# Swaps in a minibinder against acyl carrier protein

The target is an acyl carrier protein from Actinomycetota.

Target sequence: MIEPRVIQLDREATLALSQILGIMLDQLFELEASQGWSTEHIIDLDARLVDSLESESITLGINDAALLLQGMAFTELMSVDLPWFETVQWVTDFVTSELRQHWSDQEWLTFTS

Starting binder sequence: SPEQQLVKLIRKVMWAETADELMERFRKAMRFAKENGLSKEAQEEAKNGVKRGLKINPELADEYGKEELLDFADEVHEEYAN

This is the structural model for those sequences.
Amino acid sequence: MIEPRVIQLDREATLALSQILGIMLDQLFELEASQGWSTEHIIDLDARLVDSLESESITLGINDAALLLQGMAFTELMSVDLPWFETVQWVTDFVTSELRQHWSDQEWLTFTS
Amino acid sequence: SPEQQLVKLIRKVMWAETADELMERFRKAMRFAKENGLSKEAQEEAKNGVKRGLKINPELADEYGKEELLDFADEVHEEYAN
């Protein structure tokens, strides 16, 4: 059992992650691409992110973090004409490091095995 | 599918830039849910979209007040819940 972690995310980072999850939903609905993403998981995580805006703190499982990491990587590679894309880029650089640091290398290996 | 389209409509409610736009989009989402026979749970998710929109952009409540917007959302829900 890999334990969840409480992660500190400020308002700006949280909103950017919510927009990334929206981009992932658009891909699933329009292209049926990116196998391995659950619509229900994305919707649930987005709700939890928005609900966490006041506390700036969210409890994430390693599966939640993995989904966010995939979404950030996908959004960065798939350039789109979005007015907030530069904000998404800095969120990607910062949040990727924060998410990966909350679980050990062994925990990440166990999750991906 | 109608469920996927409702998710899209709810996200448009959440990211509205004005209170009028938020309520117009919410009314559209509720009408869509009724016309397609979507569940009571789906209708509640649309109301959650209003609440989340107010968290995403608190300035939406500057003109009408947070409680007035939530009361309006309840009234619209009652209108379409037949």

Every structure and binding change described here is a computed prediction, not a measurement.

## p.Val13Ile + p.Ala16Ser

Does this pair of binder swaps help or hurt predicted binding? It helps, and the mutant becomes the running best.

Position 13 in helix 1 gains a carbon, and position 16 in the following loop gains a hydroxyl. Neither keeps a contact with the target before or after, so the contacts do not explain the gain.

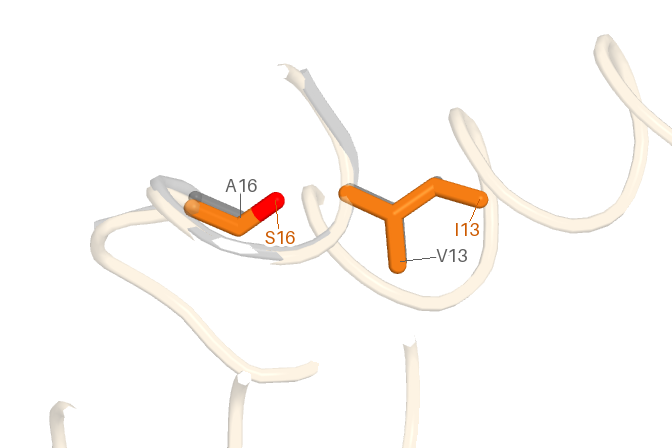
The p.Val13Ile + p.Ala16Ser sites, with old side chains gray and new ones orange; target residues, blue in other close-ups, are too distant to appear. Here and below, any dashes link polar atoms that lie close in one sampled model; the text counts only contacts that most of the models share.

## p.Gln4Tyr + p.Arg11His

Where does this mutant stand relative to the running best? Far behind in predicted binding.

In helix 1 of the running best, Gln4 rests against target Phe29. Binder Arg11 lies over target Gly22, hydrogen-bonds to the backbone of Ser18 and forms a salt bridge with Asp46. The mutant cannot be placed reliably on the target. Histidine, shorter and mostly uncharged, probably cannot replace that bridge, though the bulky tyrosine may also contribute.

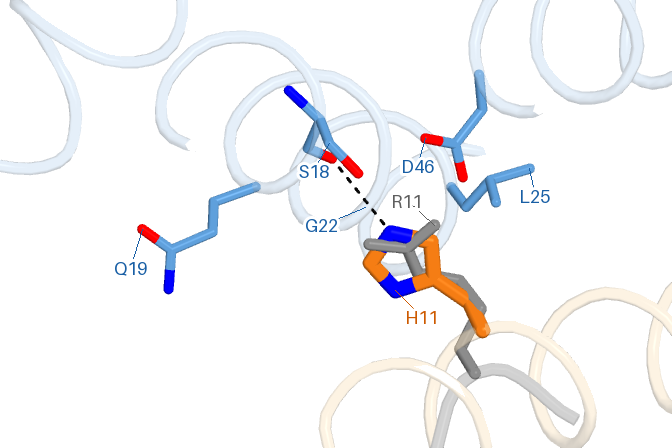
The p.Arg11His swap with target Ser18, Gly22 and Asp46.

## p.Gln43Leu + p.Lys51Arg

Is binding enhanced by these helix 3 swaps? Yes, by prediction, and both are carried forward.

Binder Lys51 has no lasting partner, whereas Arg51 forms a salt bridge with target Asp51, which binder Lys55 gives up. Arginine's broad charged tip may suit that carboxylate better. Binder position 43 stays off the interface, but its share of the gain cannot be separated.

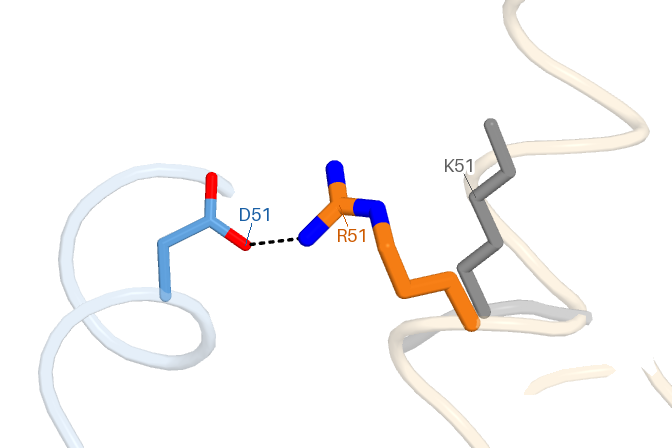
The p.Lys51Arg swap beside target Asp51.

## p.Val7Met + p.Lys55Tyr

What is the binding consequence of this pair? Predicted binding is greatly reduced.

Binder Val7, in helix 1, touches target Phe29 and Ile43, while methionine keeps only Ile43. Binder Tyr55 retains the backbone hydrogen bond to target Arg11 and adds contact with Val50. Compact valine may fit better between its two hydrophobic partners, although either swap could cause the drop.

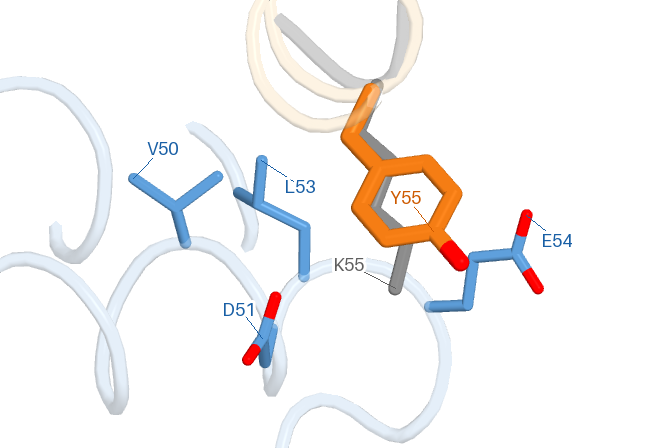
The p.Lys55Tyr swap with target Val50, Asp51, Leu53 and Glu54.

## p.Arg11Gln + p.Lys55Trp

At a best estimate, do these swaps strengthen, weaken or preserve binding? They weaken it sharply, by the computed estimate.

No dependable bound arrangement emerges. Glutamine lacks the charge that binder Arg11 offers target Asp46, a plausible cause. Tryptophan also adds considerable bulk where the backbone of binder Lys55 bonds to target Arg11.

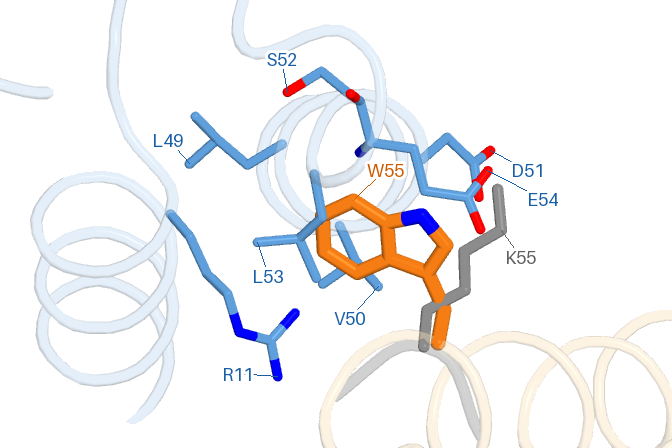
The p.Lys55Trp swap, overlaid on the earlier design's pose, near target Arg11, Val50, Asp51 and Glu54.

## p.Arg11Asp + p.Lys55Gln

How does this mutant compare with the running best? It is predicted to underperform by a wide margin.

Its position on the target is uncertain. Aspartate would put a negative charge near target Asp46, probably turning attraction into repulsion. Glutamine could in principle keep the backbone hydrogen bond of binder residue 55, but its own effect is unknown.

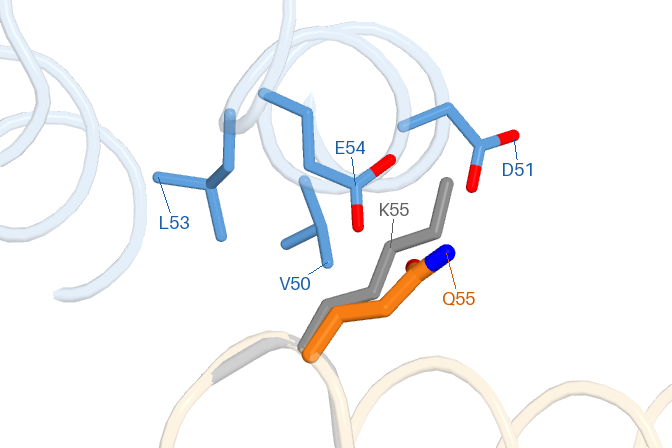
The p.Lys55Gln swap, overlaid on the earlier design's pose, near target Val50, Asp51, Leu53 and Glu54.

## p.Val7Glu + p.Arg51Val

Do these swaps help or hurt? They hurt predicted binding badly.

Binder Glu7 still meets target Ile43 but loses Phe29, and it brings a charge to a hydrophobic patch. Binder Val51 cannot form arginine's salt bridge with target Asp51, although binder Lys55 resumes that pairing. Both changes plausibly cost something.

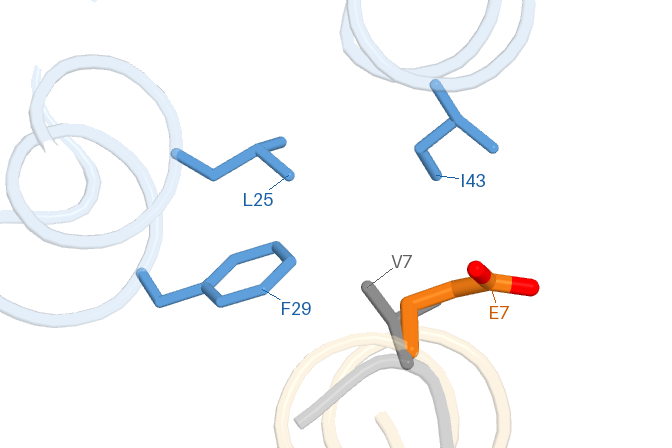
The p.Val7Glu swap with target Leu25, Phe29 and Ile43.

## p.Gln4Val + p.Ile56Val

Where does this pair leave the binder relative to the running best? Far behind, as modelled.

Binder Ile56, in helix 3, nestles against target Leu15 and Val50. Valine, one carbon smaller, keeps Leu15 and the backbone hydrogen bond to target Arg11 but misses Val50. Binder Val4 touches target Phe29 as glutamine does, yet binder Val7 loses that ring. Looser packing at both sites may outweigh the regained bridge from binder Lys55 to target Asp51.

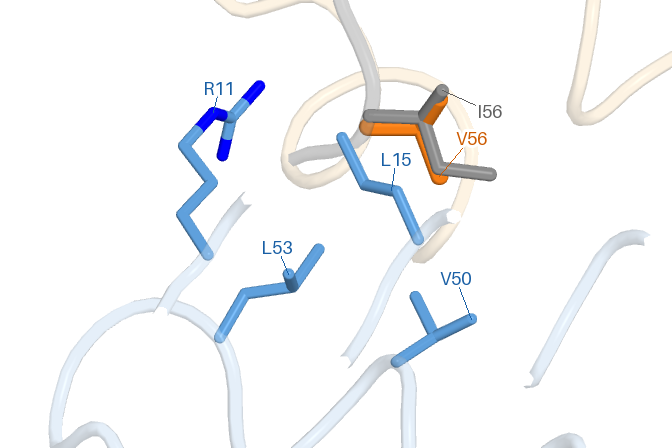
The p.Ile56Val swap with target Arg11, Leu15, Val50 and Leu53.

## p.Trp15Gly + p.Asp20Glu

Does this mutant enhance binding? No, predicted binding is much diminished.

Binder Trp15, in helix 1, lays its broad ring against target Leu15 and Gln19. Glycine has no side chain and loses both. That is the likelier cause, since binder position 20, in helix 2, stays acidic and off the interface. Binder Lys55 regains its bridge to target Asp51 without rescuing the mutant.

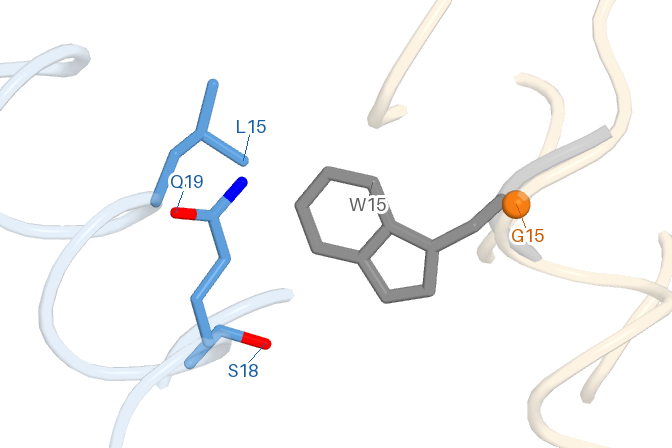
The p.Trp15Gly swap with target Leu15, Ser18 and Gln19.

## p.Arg51Val + p.Ile56Val

What do these two valines mean for binding? It is predicted to be reduced.

Binder residue 51 loses its salt bridge with target Asp51, and residue 56 loses its hold on target Val50. Binder Lys55 picks up both partners, but apparently does not replace what arginine and isoleucine supply together.

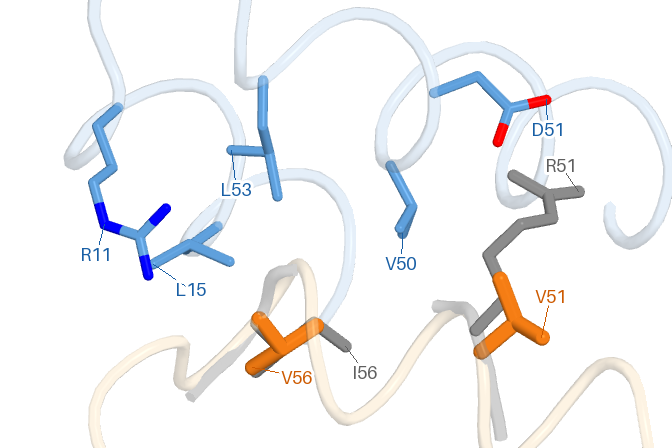
The p.Arg51Val + p.Ile56Val swaps with target Arg11, Leu15, Val50 and Asp51.

## p.Phe26Ala + p.Arg31Glu

Would these swaps strengthen, weaken or preserve binding? They strengthen it, by the computed estimate, and this mutant becomes the running best.

Both lie in binder helix 2, where one removes an aromatic ring and the other reverses a charge. Neither position engages the target before or after, so the contacts offer no explanation. An indirect effect through helix packing or overall charge is possible.

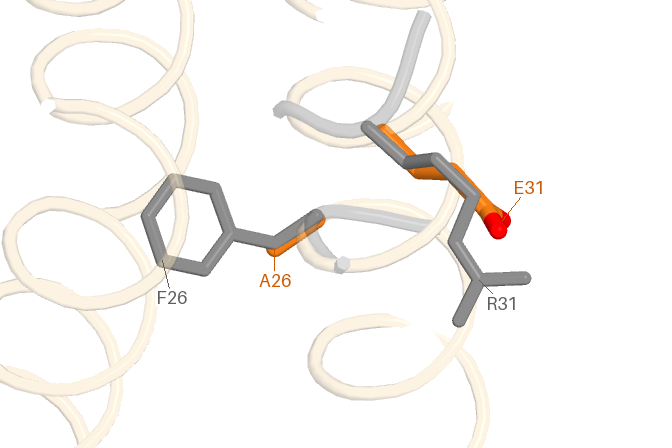
The p.Phe26Ala + p.Arg31Glu swaps, with no target residue near enough to draw.

## p.Gln4Leu + p.Lys8Ile

How does this mutant measure up to the running best? It is expected to underperform.

Both helix 1 positions keep their contact with target Phe29, and binder Ile8 also reaches target Leu25. Binder Val7, however, trades Phe29 for Leu25. The more hydrophobic pair may shift the fit around the ring, so an added contact need not bring a gain.

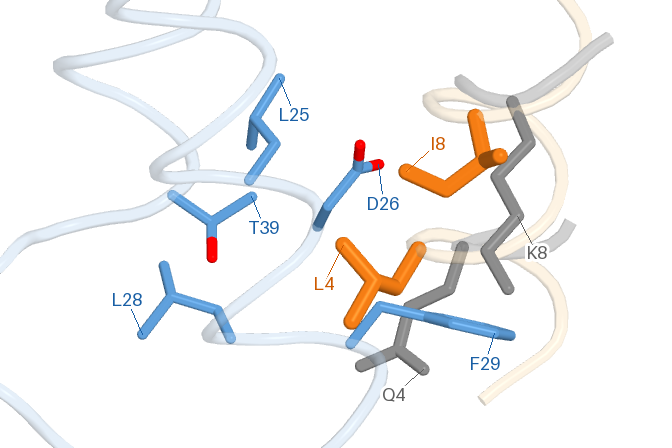
The p.Gln4Leu + p.Lys8Ile swaps near target Leu25, Asp26, Leu28 and Phe29.

## p.Lys8Met + p.Arg11Glu

Does this pair help or hurt? It hurts severely, according to the prediction.

In the running best, binder Lys8 leans on target Phe29 and binder Arg11 pairs with target Asp46. The mutant has no trustworthy placement. Glutamate probably repels Asp46, and methionine removes a second positive charge from this face of the helix.

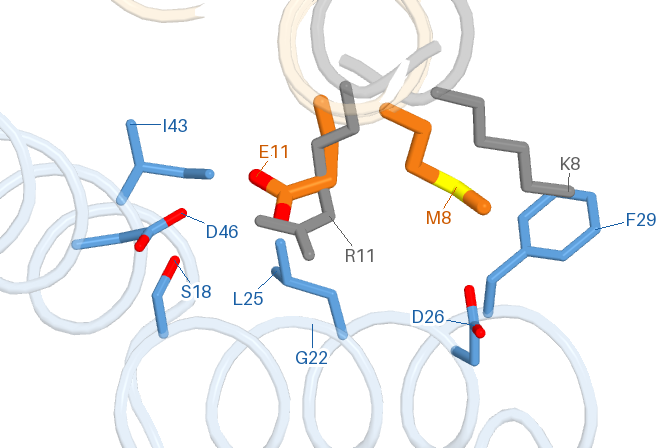
The p.Lys8Met + p.Arg11Glu swaps near target Gly22, Asp26, Phe29 and Asp46.

## p.Trp15Leu + p.Arg52Tyr

Is this mutant ahead of, behind or level with the running best? Far behind in predicted binding.

Binder Arg52, in helix 3, runs along target Ala47 and Val50 and forms a salt bridge with Asp51. Tyrosine cannot supply that charge, and leucine offers target Leu15 and Gln19 less surface than tryptophan does. The mutant finds no convincing bound position, and either loss could be responsible.

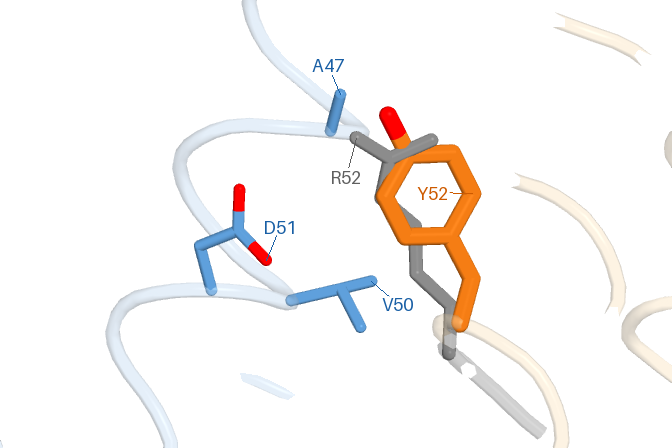
The p.Arg52Tyr swap with target Ala47, Val50 and Asp51.

## p.Trp15Tyr + p.Arg27Glu

Is binding enhanced by this pair? No, it is predicted to be diminished.

Binder Tyr15 keeps target Gln19 and gains a hydrogen bond to Ser18, but loses Leu15. The polar bond may not repay the hydrophobic cover of the larger ring. Binder position 27, in helix 2, has no stable partner either way, though its charge reversal could matter indirectly.

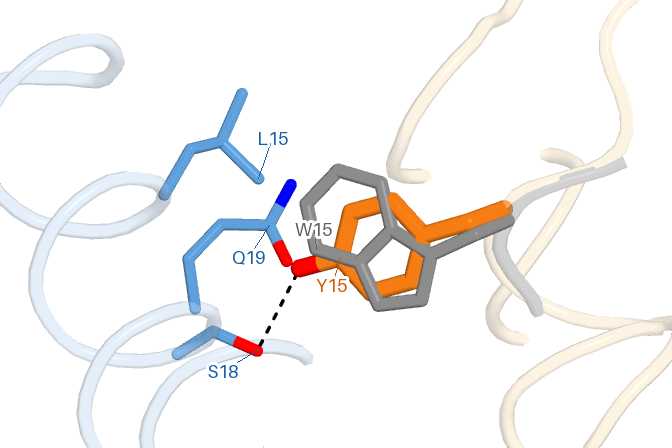
The p.Trp15Tyr swap with target Leu15, Ser18 and Gln19.

## p.Gln4Glu + p.Lys55Ile

What is the consequence of these swaps for binding? It is predicted to be about unaltered, so the running best stays.

Binder Glu4 sits against target Phe29, as the similarly shaped glutamine does. Binder Ile55 keeps the backbone hydrogen bond to target Arg11 and the contact with Val50, and adds Leu53 and Glu54. Lysine seems dispensable here, although opposing effects of the two swaps could cancel.

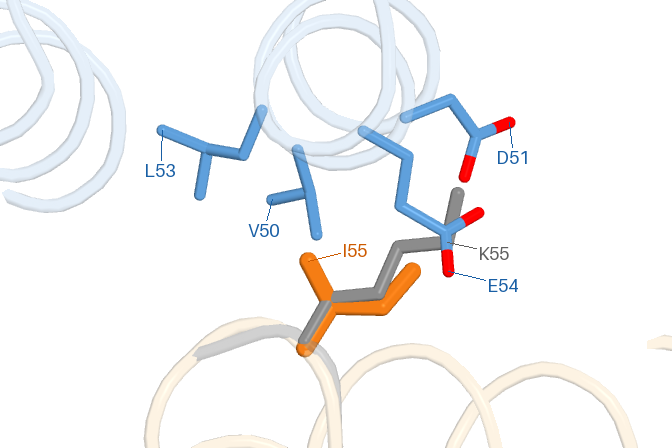
The p.Lys55Ile swap with target Val50, Asp51, Leu53 and Glu54.

## What this target wants from a binder

The best design carries p.Val13Ile + p.Ala16Ser + p.Phe26Ala + p.Arg31Glu + p.Gln43Leu + p.Lys51Arg. It is predicted to bind far better than the start, with a confidently modelled interface.

Final binder sequence: SPEQQLVKLIRKIMWSETADELMERARKAMEFAKENGLSKEALEEAKNGVRRGLKINPELADEYGKEELLDFADEVHEEYAN

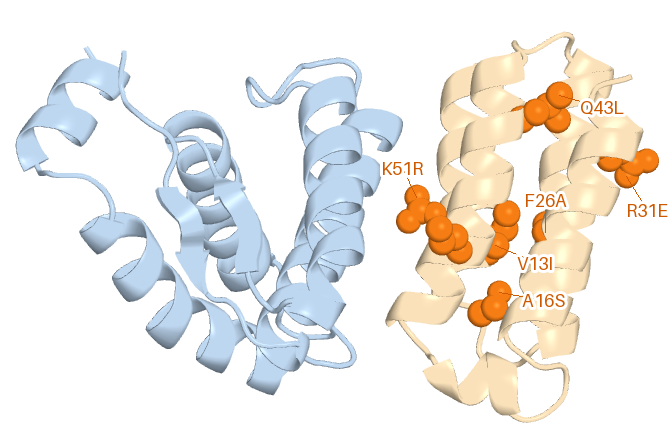
The final complex, with the target pale blue, the binder pale orange and side chains that differ from the start as orange spheres.

Because the swaps come in pairs, single-position preferences are inferences. The predictions favor positive charge facing the target's aspartates: binder Arg11 for Asp46, and binder Arg51 and Arg52 for Asp51. They also favor closely fitted hydrophobic side chains: binder Val7 for target Phe29 and Ile43, Trp15 for target Leu15 and Gln19, and Ile56 for target Leu15 and Val50.

Binder Gln4 and Lys8 complete the packing around target Phe29, while the backbones of binder residues 55 and 56 hold target Arg11. Glutamate at 4 together with isoleucine at 55 is tolerated. Positions off the interface deserve attention too, since five of the six retained swaps lie there.

The predictions argue most consistently against replacing binder Arg11. They also disfavor shrinking Trp15 or Ile56, removing the charge at 51 or 52, and changes that draw binder residue 7 away from target Phe29.